Student: The target is a tandem-95 repeat protein from Vibrio, possibly a single domain: VEGDDLTAANLSVSGNATVTANDDGSFTITPDANFNGDIDISFDLTDDTDTVTATADLTVNPMSDPTVVSDVSYTIDEDGTLTFTDAQLLAGASDGDGGTLTVDSVTYSGTDGVFTDNGDGTYSFEPNENFNGEVDLSFSVTTGSETVDATIGVTVDAVNDTPLAGSTSYTVNEDNSITIS

The starting minibinder is: GKTATFTDDRYTPTFTVDSDKKGYVVALVKPNDDGSIDIKAYLIDSPDDVESVMEDGFTPLLIELNN

Here is the predicted structure of the unmutated complex.
Amino acid sequence: VEGDDLTAANLSVSGNATVTANDDGSFTITPDANFNGDIDISFDLTDDTDTVTATADLTVNPMSDPTVVSDVSYTIDEDGTLTFTDAQLLAGASDGDGGTLTVDSVTYSGTDGVFTDNGDGTYSFEPNENFNGEVDLSFSVTTGSETVDATIGVTVDAVNDTPLAGSTSYTVNEDNSITIS
Amino acid sequence: GKTATFTDDRYTPTFTVDSDKKGYVVALVKPNDDGSIDIKAYLIDSPDDVESVMEDGFTPLLIELNN
Repeated sequence: VEGDDLTAANLSVSGNATVTANDDGSFTITPDANFNGDIDISFDLTDDTDTVTATADLTVNPMSDPTVVSDVSYTIDEDGTLTFTDAQLLAGASDGDGGTLTVDSVTYSGTDGVFTDNGDGTYSFEPNENFNGEVDLSFSVTTGSETVDATIGVTVDAVNDTPLAGSTSYTVNEDNSITIS
Repeated sequence: GKTATFTDDRYTPTFTVDSDKKGYVVALVKPNDDGSIDIKAYLIDSPDDVESVMEDGFTPLLIELNN
């Protein structure tokens, strides 16, 4: 007879899960909260006359979380040069699966400064002379299979200049020495 | 034994059947939104019979026995 419906019965699990037999011949398996790993399952396939023994290995994978990358921000004075690293960009990034994250790219397409990839996992941004305000650079992080973009915000503060009529100071020893220029 | 598997984001079920019987075992697997899994299984004569036991939301795993 085609479609002899031997259905599952006597389902049990090795642990780390509970099992409930349903009225329709199905079973519901509920892994314990936060469990990841292997669950061994055994059951019979049966009708009124025949029985076949089956086993299953259910692997509970770590929950697939999206890769999360946070925007970063820095503040420098208008005379400063920002230097930052791959590690700083990755500090706010996470992969719920525990995978390896790497910086895929860092780019700047604006005209308010000079961006340099130093080639050693560090980067520099030097604002143009007399620039102050906000600048955005972009970076991306990859897992090898997923790439996520984020923003590097740079606030360039104006510097109140010391008056250009500079100050000259001289040190006078108590031994009466004054160097006359 | 004979095995079949698939991978979902959360679960990888692998079924193994040890039997002298001929035919196929089809395991129907349905991951639920609450993190549980429903499992239903049948012995069938032919892969074509999977349609007769299919249910919405289930993924069929077909295991060939001793044909």

Where do they meet?

Tutor: Binder strand 2 pairs with the target backbone from T55 to T59, and strand 4 with target F27 and I29. Between them lie nonpolar target side chains, including F43, L45 and L58. All structures here are predicted, and every binding outcome is inferred from them without measurement.

Student: What happens with binder mutations D to T at position 38 and L to Y at position 43?

Tutor: Affinity is expected to stay similar, so the start remains the parent sequence. T38 preserves the hydrogen bond to target T28, while Y43 still touches target L6 and adds G3.

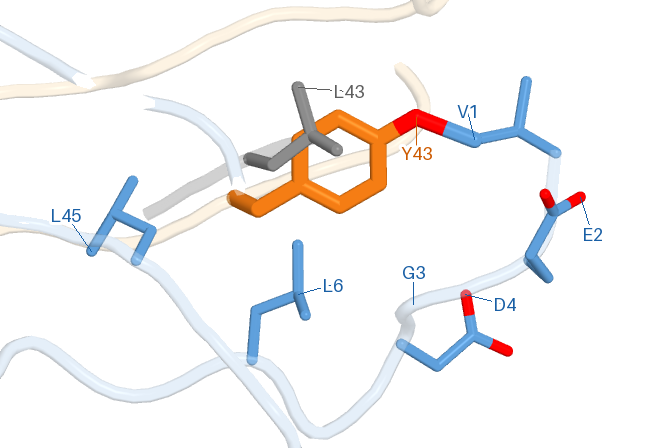
L to Y at position 43 near target G3 and L6, with the old side chain gray, the new orange and the target blue. These views use one predicted model apiece and draw its polar contacts as dashes; the text follows the consensus of the predictions, so the two can differ.

Student: And R to M at position 10, with L to P at position 43?

Tutor: This variant is expected to reduce affinity. M10 keeps the backbone bond to target N61 but loses target M63. P43 still contacts target L6, though proline may suit a strand poorly.

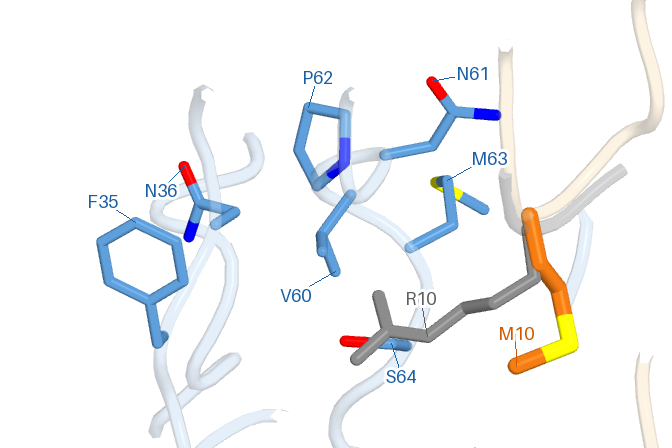
R to M at position 10, near target N61 and M63.

Student: What about I to Y at position 39 and A to R at position 41?

Tutor: They are expected to reduce affinity greatly. Y39 loses target I29, and R41 trades target L45 for F27 and F43, probably forcing a charge into nonpolar surroundings.

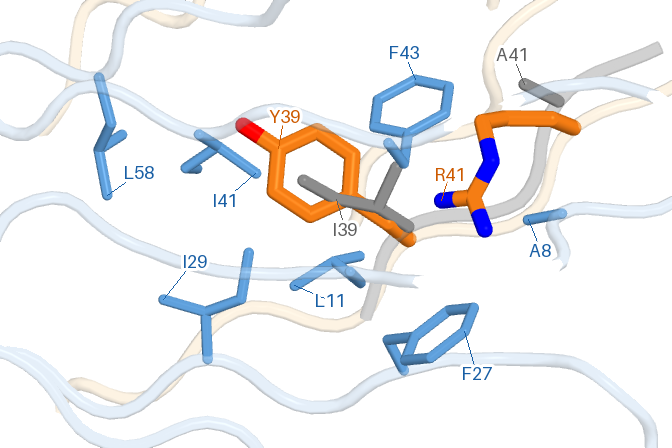
I to Y at position 39 and A to R at position 41, near target F27, I29 and F43.

Student: V to Y at position 25, with D to T at position 38?

Tutor: This pair is expected to enhance affinity, and the variant becomes the parent sequence. Y25 rests against target L45, which valine only grazes, and T38 still bonds to target T28. Binder A41 also gains a backbone bond to target A8. Fuller packing may help, but neither mutation earns the credit alone.

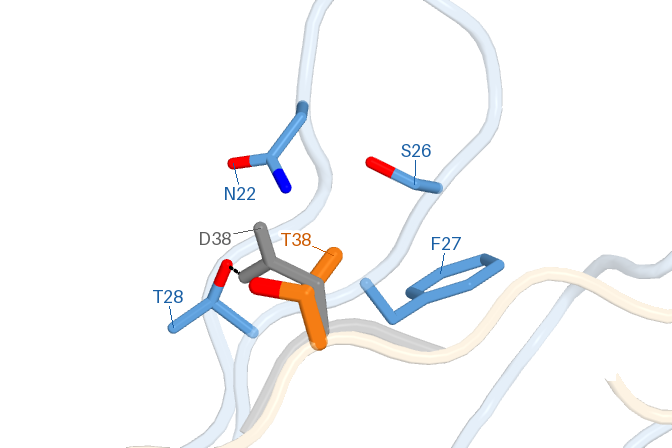
D to T at position 38, near target S26 and T28.

Student: How about I to M at position 37 and Y to E at position 42?

Tutor: Expected affinity falls. M37 keeps its backbone bond to target I29 but loses the packing there, and E42 gives up tyrosine's contact with target T7.

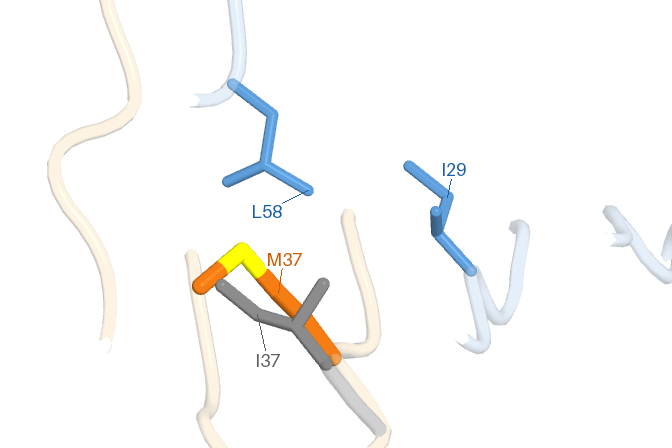
I to M at position 37, beside target I29 and L58.

Student: K to Q at position 21, plus K to N at position 40?

Tutor: That is expected to reduce affinity. The salt bridges to target D50 and D24 both vanish, suggesting that positive charges suit these acidic spots.

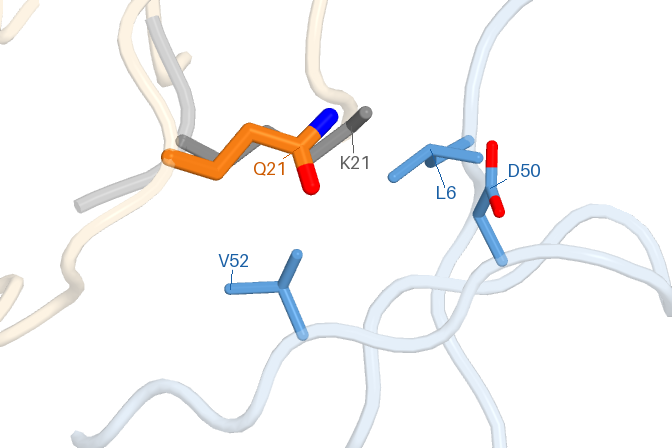
K to Q at position 21, near target L6, D50 and V52.

Student: What of Y to S at position 11 and A to V at position 41?

Tutor: Predicted affinity drops. V41 adds contact with target L45, but serine seems too small to replace a ring that covers target P31, L58 and V60.

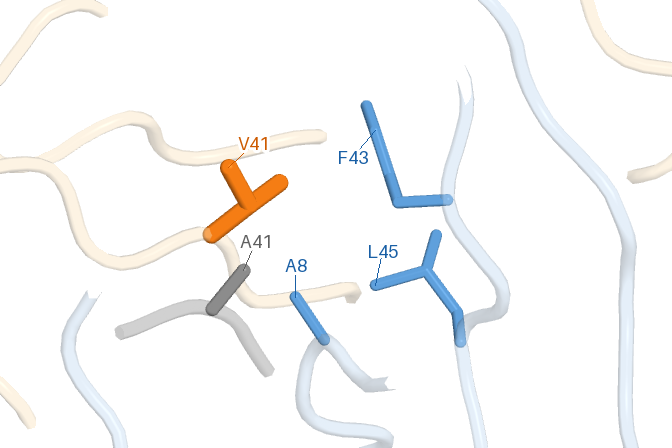
A to V at position 41, near target A8, F43 and L45.

Student: And Y to F at position 11, with T to D at position 38?

Tutor: Little change in affinity is expected, and the parent sequence stays. F11 covers the same target residues, so the hydroxyl looks dispensable. Either residue at position 38 bonds to target T28.

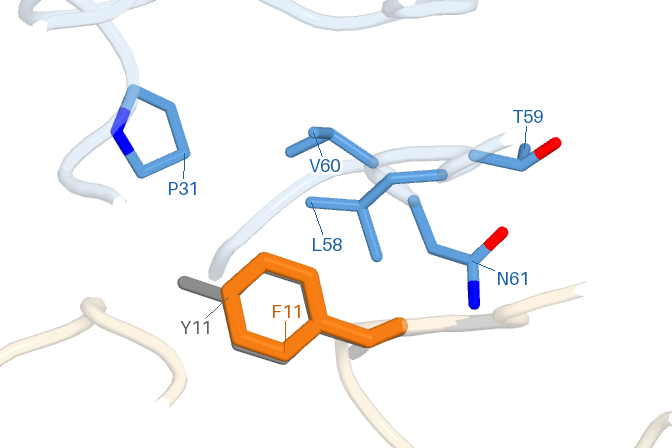
Y to F at position 11, near target P31, L58 and V60.

Student: P to V at position 13 and S to E at position 19?

Tutor: Expected affinity holds level, so neither is kept. V13, like proline, only brushes target L58. E19 gains packing against target V52, while binder A41 loses its bond to target A8.

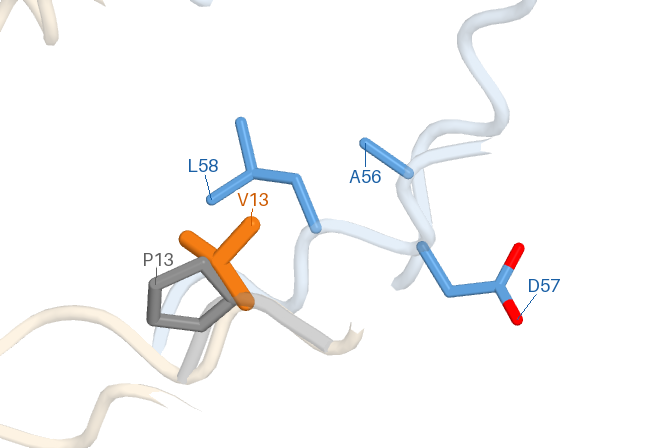
P to V at position 13, beside target A56, D57 and L58.

Student: What follows from N to R at position 32 and Y to R at position 42?

Tutor: They are expected to reduce affinity. R32 finds no lasting partner. R42 forms a salt bridge with target D5, but backbone bonds to target L6 and A8 disappear, perhaps outweighing it.

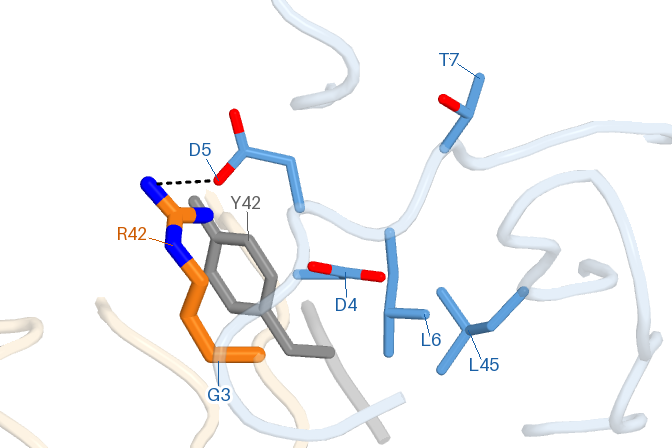
Y to R at position 42, near target D5, L6 and T7.

Student: R to K at position 10, with K to Y at position 21?

Tutor: Reduced affinity is expected. K10 preserves the bonds to target N61, whereas Y21 loses the salt bridge to target D50 and packing against target L6 and V52, making it the likelier cause.

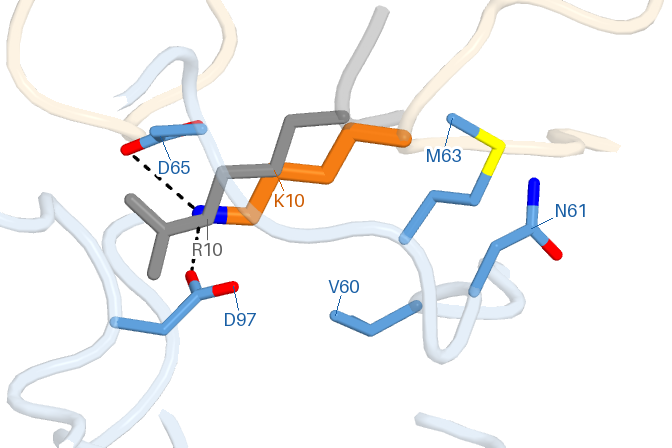
R to K at position 10, near target N61 and M63.

Student: How about T to S at position 12 and L to Y at position 43?

Tutor: The variant is expected to reduce affinity. S12 still pairs with target T59, but backbone bonds to target L6 and A8 are lost. The starting design lacks those bonds, which may explain why it tolerates Y43.

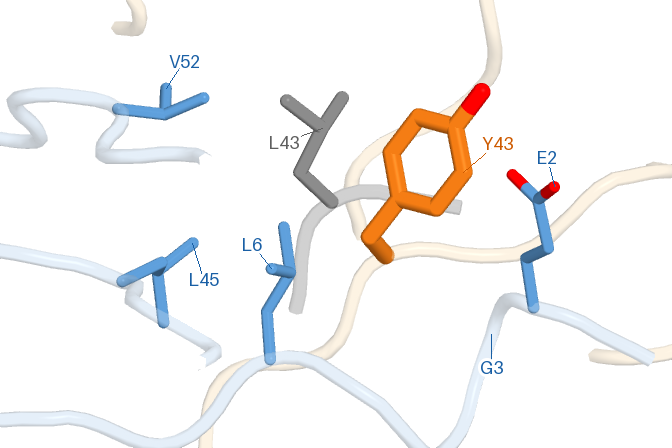
L to Y at position 43, near target G3 and L6.

Student: And P to L at position 13, with A to P at position 27?

Tutor: These are expected to enhance affinity, and both join the parent sequence. L13 settles against target A56 and L58, apparently filling space that proline and valine leave open. P27 has no stable target contact, though it could contribute through the binder's shape.

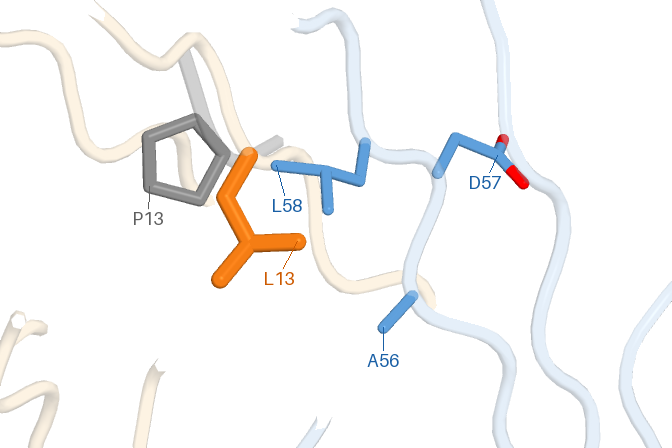
P to L at position 13, beside target A56, D57 and L58.

Student: L to R at position 13 and V to Y at position 17?

Tutor: Expected affinity falls sharply. R13 loses leucine's packing against target A56 and L58, and Y17's new packing against target L45 and V52 does not rescue the variant.

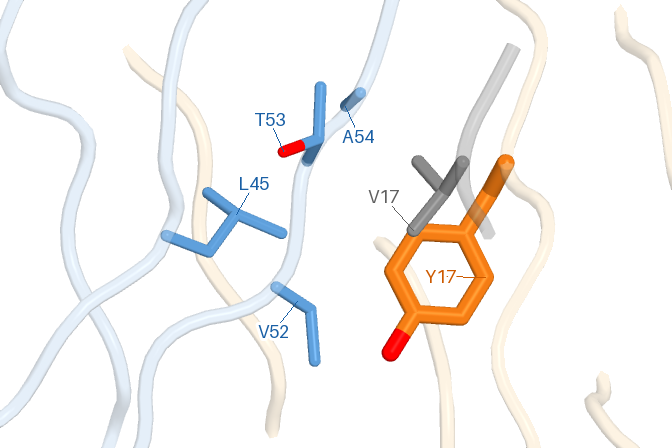
V to Y at position 17, near target L45 and V52.

Student: What if L to R at position 13 comes with L to H at position 43?

Tutor: That too is expected to reduce affinity greatly. H43 loses target L6 and a backbone bond to target D4. With R13 common to both variants, the nonpolar patch facing position 13 probably disfavors charge.

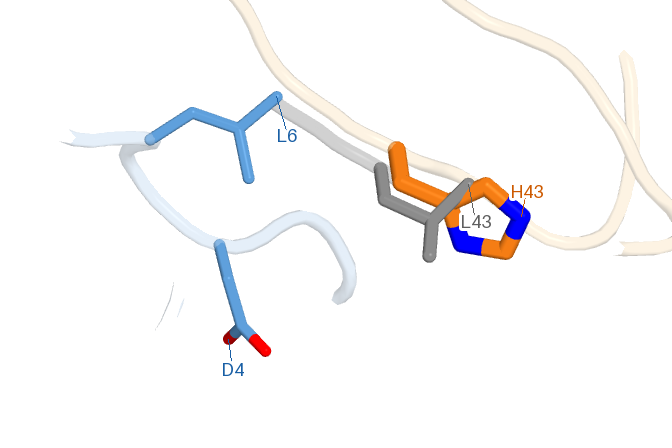
L to H at position 43, near target D4 and L6.

Student: Y to R at position 11, plus F to W at position 15?

Tutor: The prediction is reduced affinity. R11 keeps target L58 but loses V60, while the bulkier W15 stays on target F43 and shifts from A56 to A54. Either could be responsible.

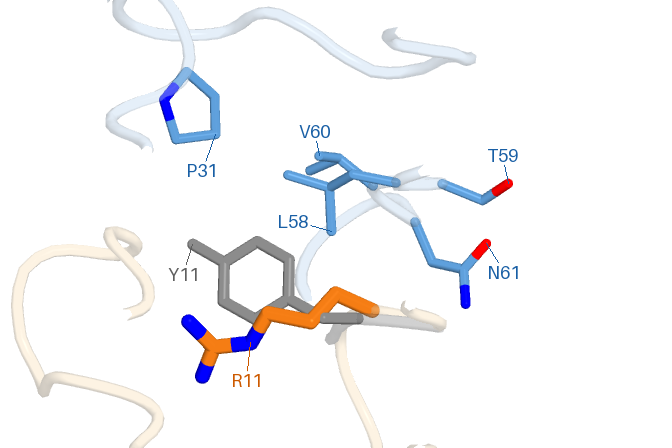
Y to R at position 11, near target L58 and V60.

Student: What about R to Y at position 10 and Y to V at position 25?

Tutor: Affinity is expected to remain about the same, so the parent sequence stands. Y10 keeps the backbone bond to target N61. V25 loses tyrosine's contact with target L6, and the contacts do not explain why that is tolerated.

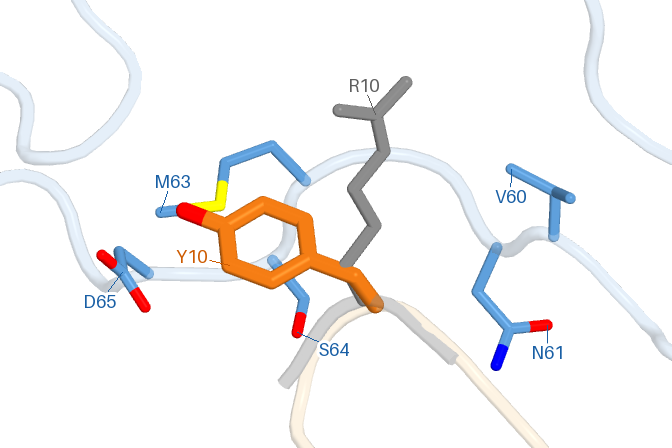
R to Y at position 10, near target N61 and M63.

Student: R to Q at position 10, with S to P at position 36?

Tutor: Together they are expected to reduce affinity. Q10 holds target N61 and adds M63, but P36 loosens the contact with target T30 and may distort the strand.

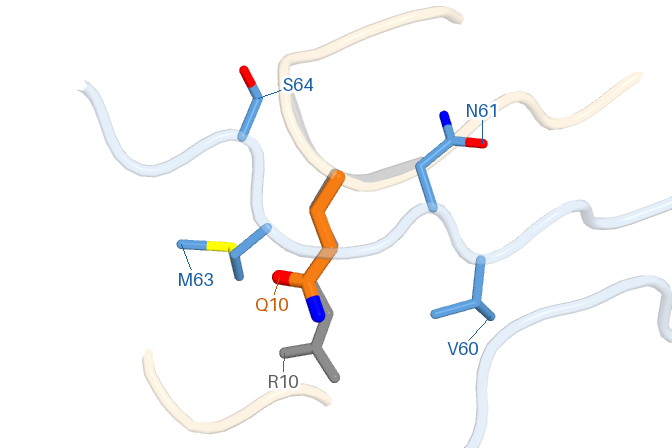
R to Q at position 10, near target N61 and M63.

Student: Which design comes out best?

Tutor: The one carrying L13, Y25, P27 and T38, which together are expected to enhance affinity greatly over the start, with a confidently predicted interface: GKTATFTDDRYTLTFTVDSDKKGYYVPLVKPNDDGSITIKAYLIDSPDDVESVMEDGFTPLLIELNN

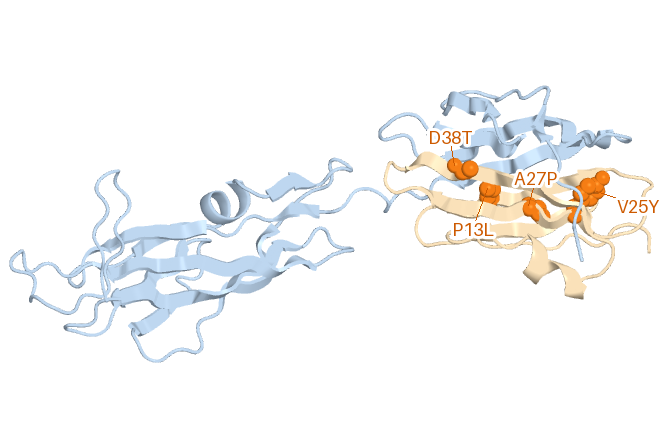
The final complex, with the target pale blue, the binder pale orange and the mutated side chains as orange spheres.

Student: So what does this target want from a binder?

Tutor: The predictions favor backbone pairing through binder strands 2 and 4, with nonpolar side chains between them. That means an aromatic ring at position 11, leucine at 13 and isoleucine at 37 around target L58, plus F15 against target F43. Binder I39, a small A41 and L43 cover target F27, L45 and L6, while lysines at 21 and 40 meet target D50 and D24. Position 38 accepts threonine or aspartate.

Because the mutations come in pairs, individual preferences are inferences. Still, the predictions argue against arginine at 13 or 41, losing the ring at 11, removing those lysines, and proline at 36 or 43.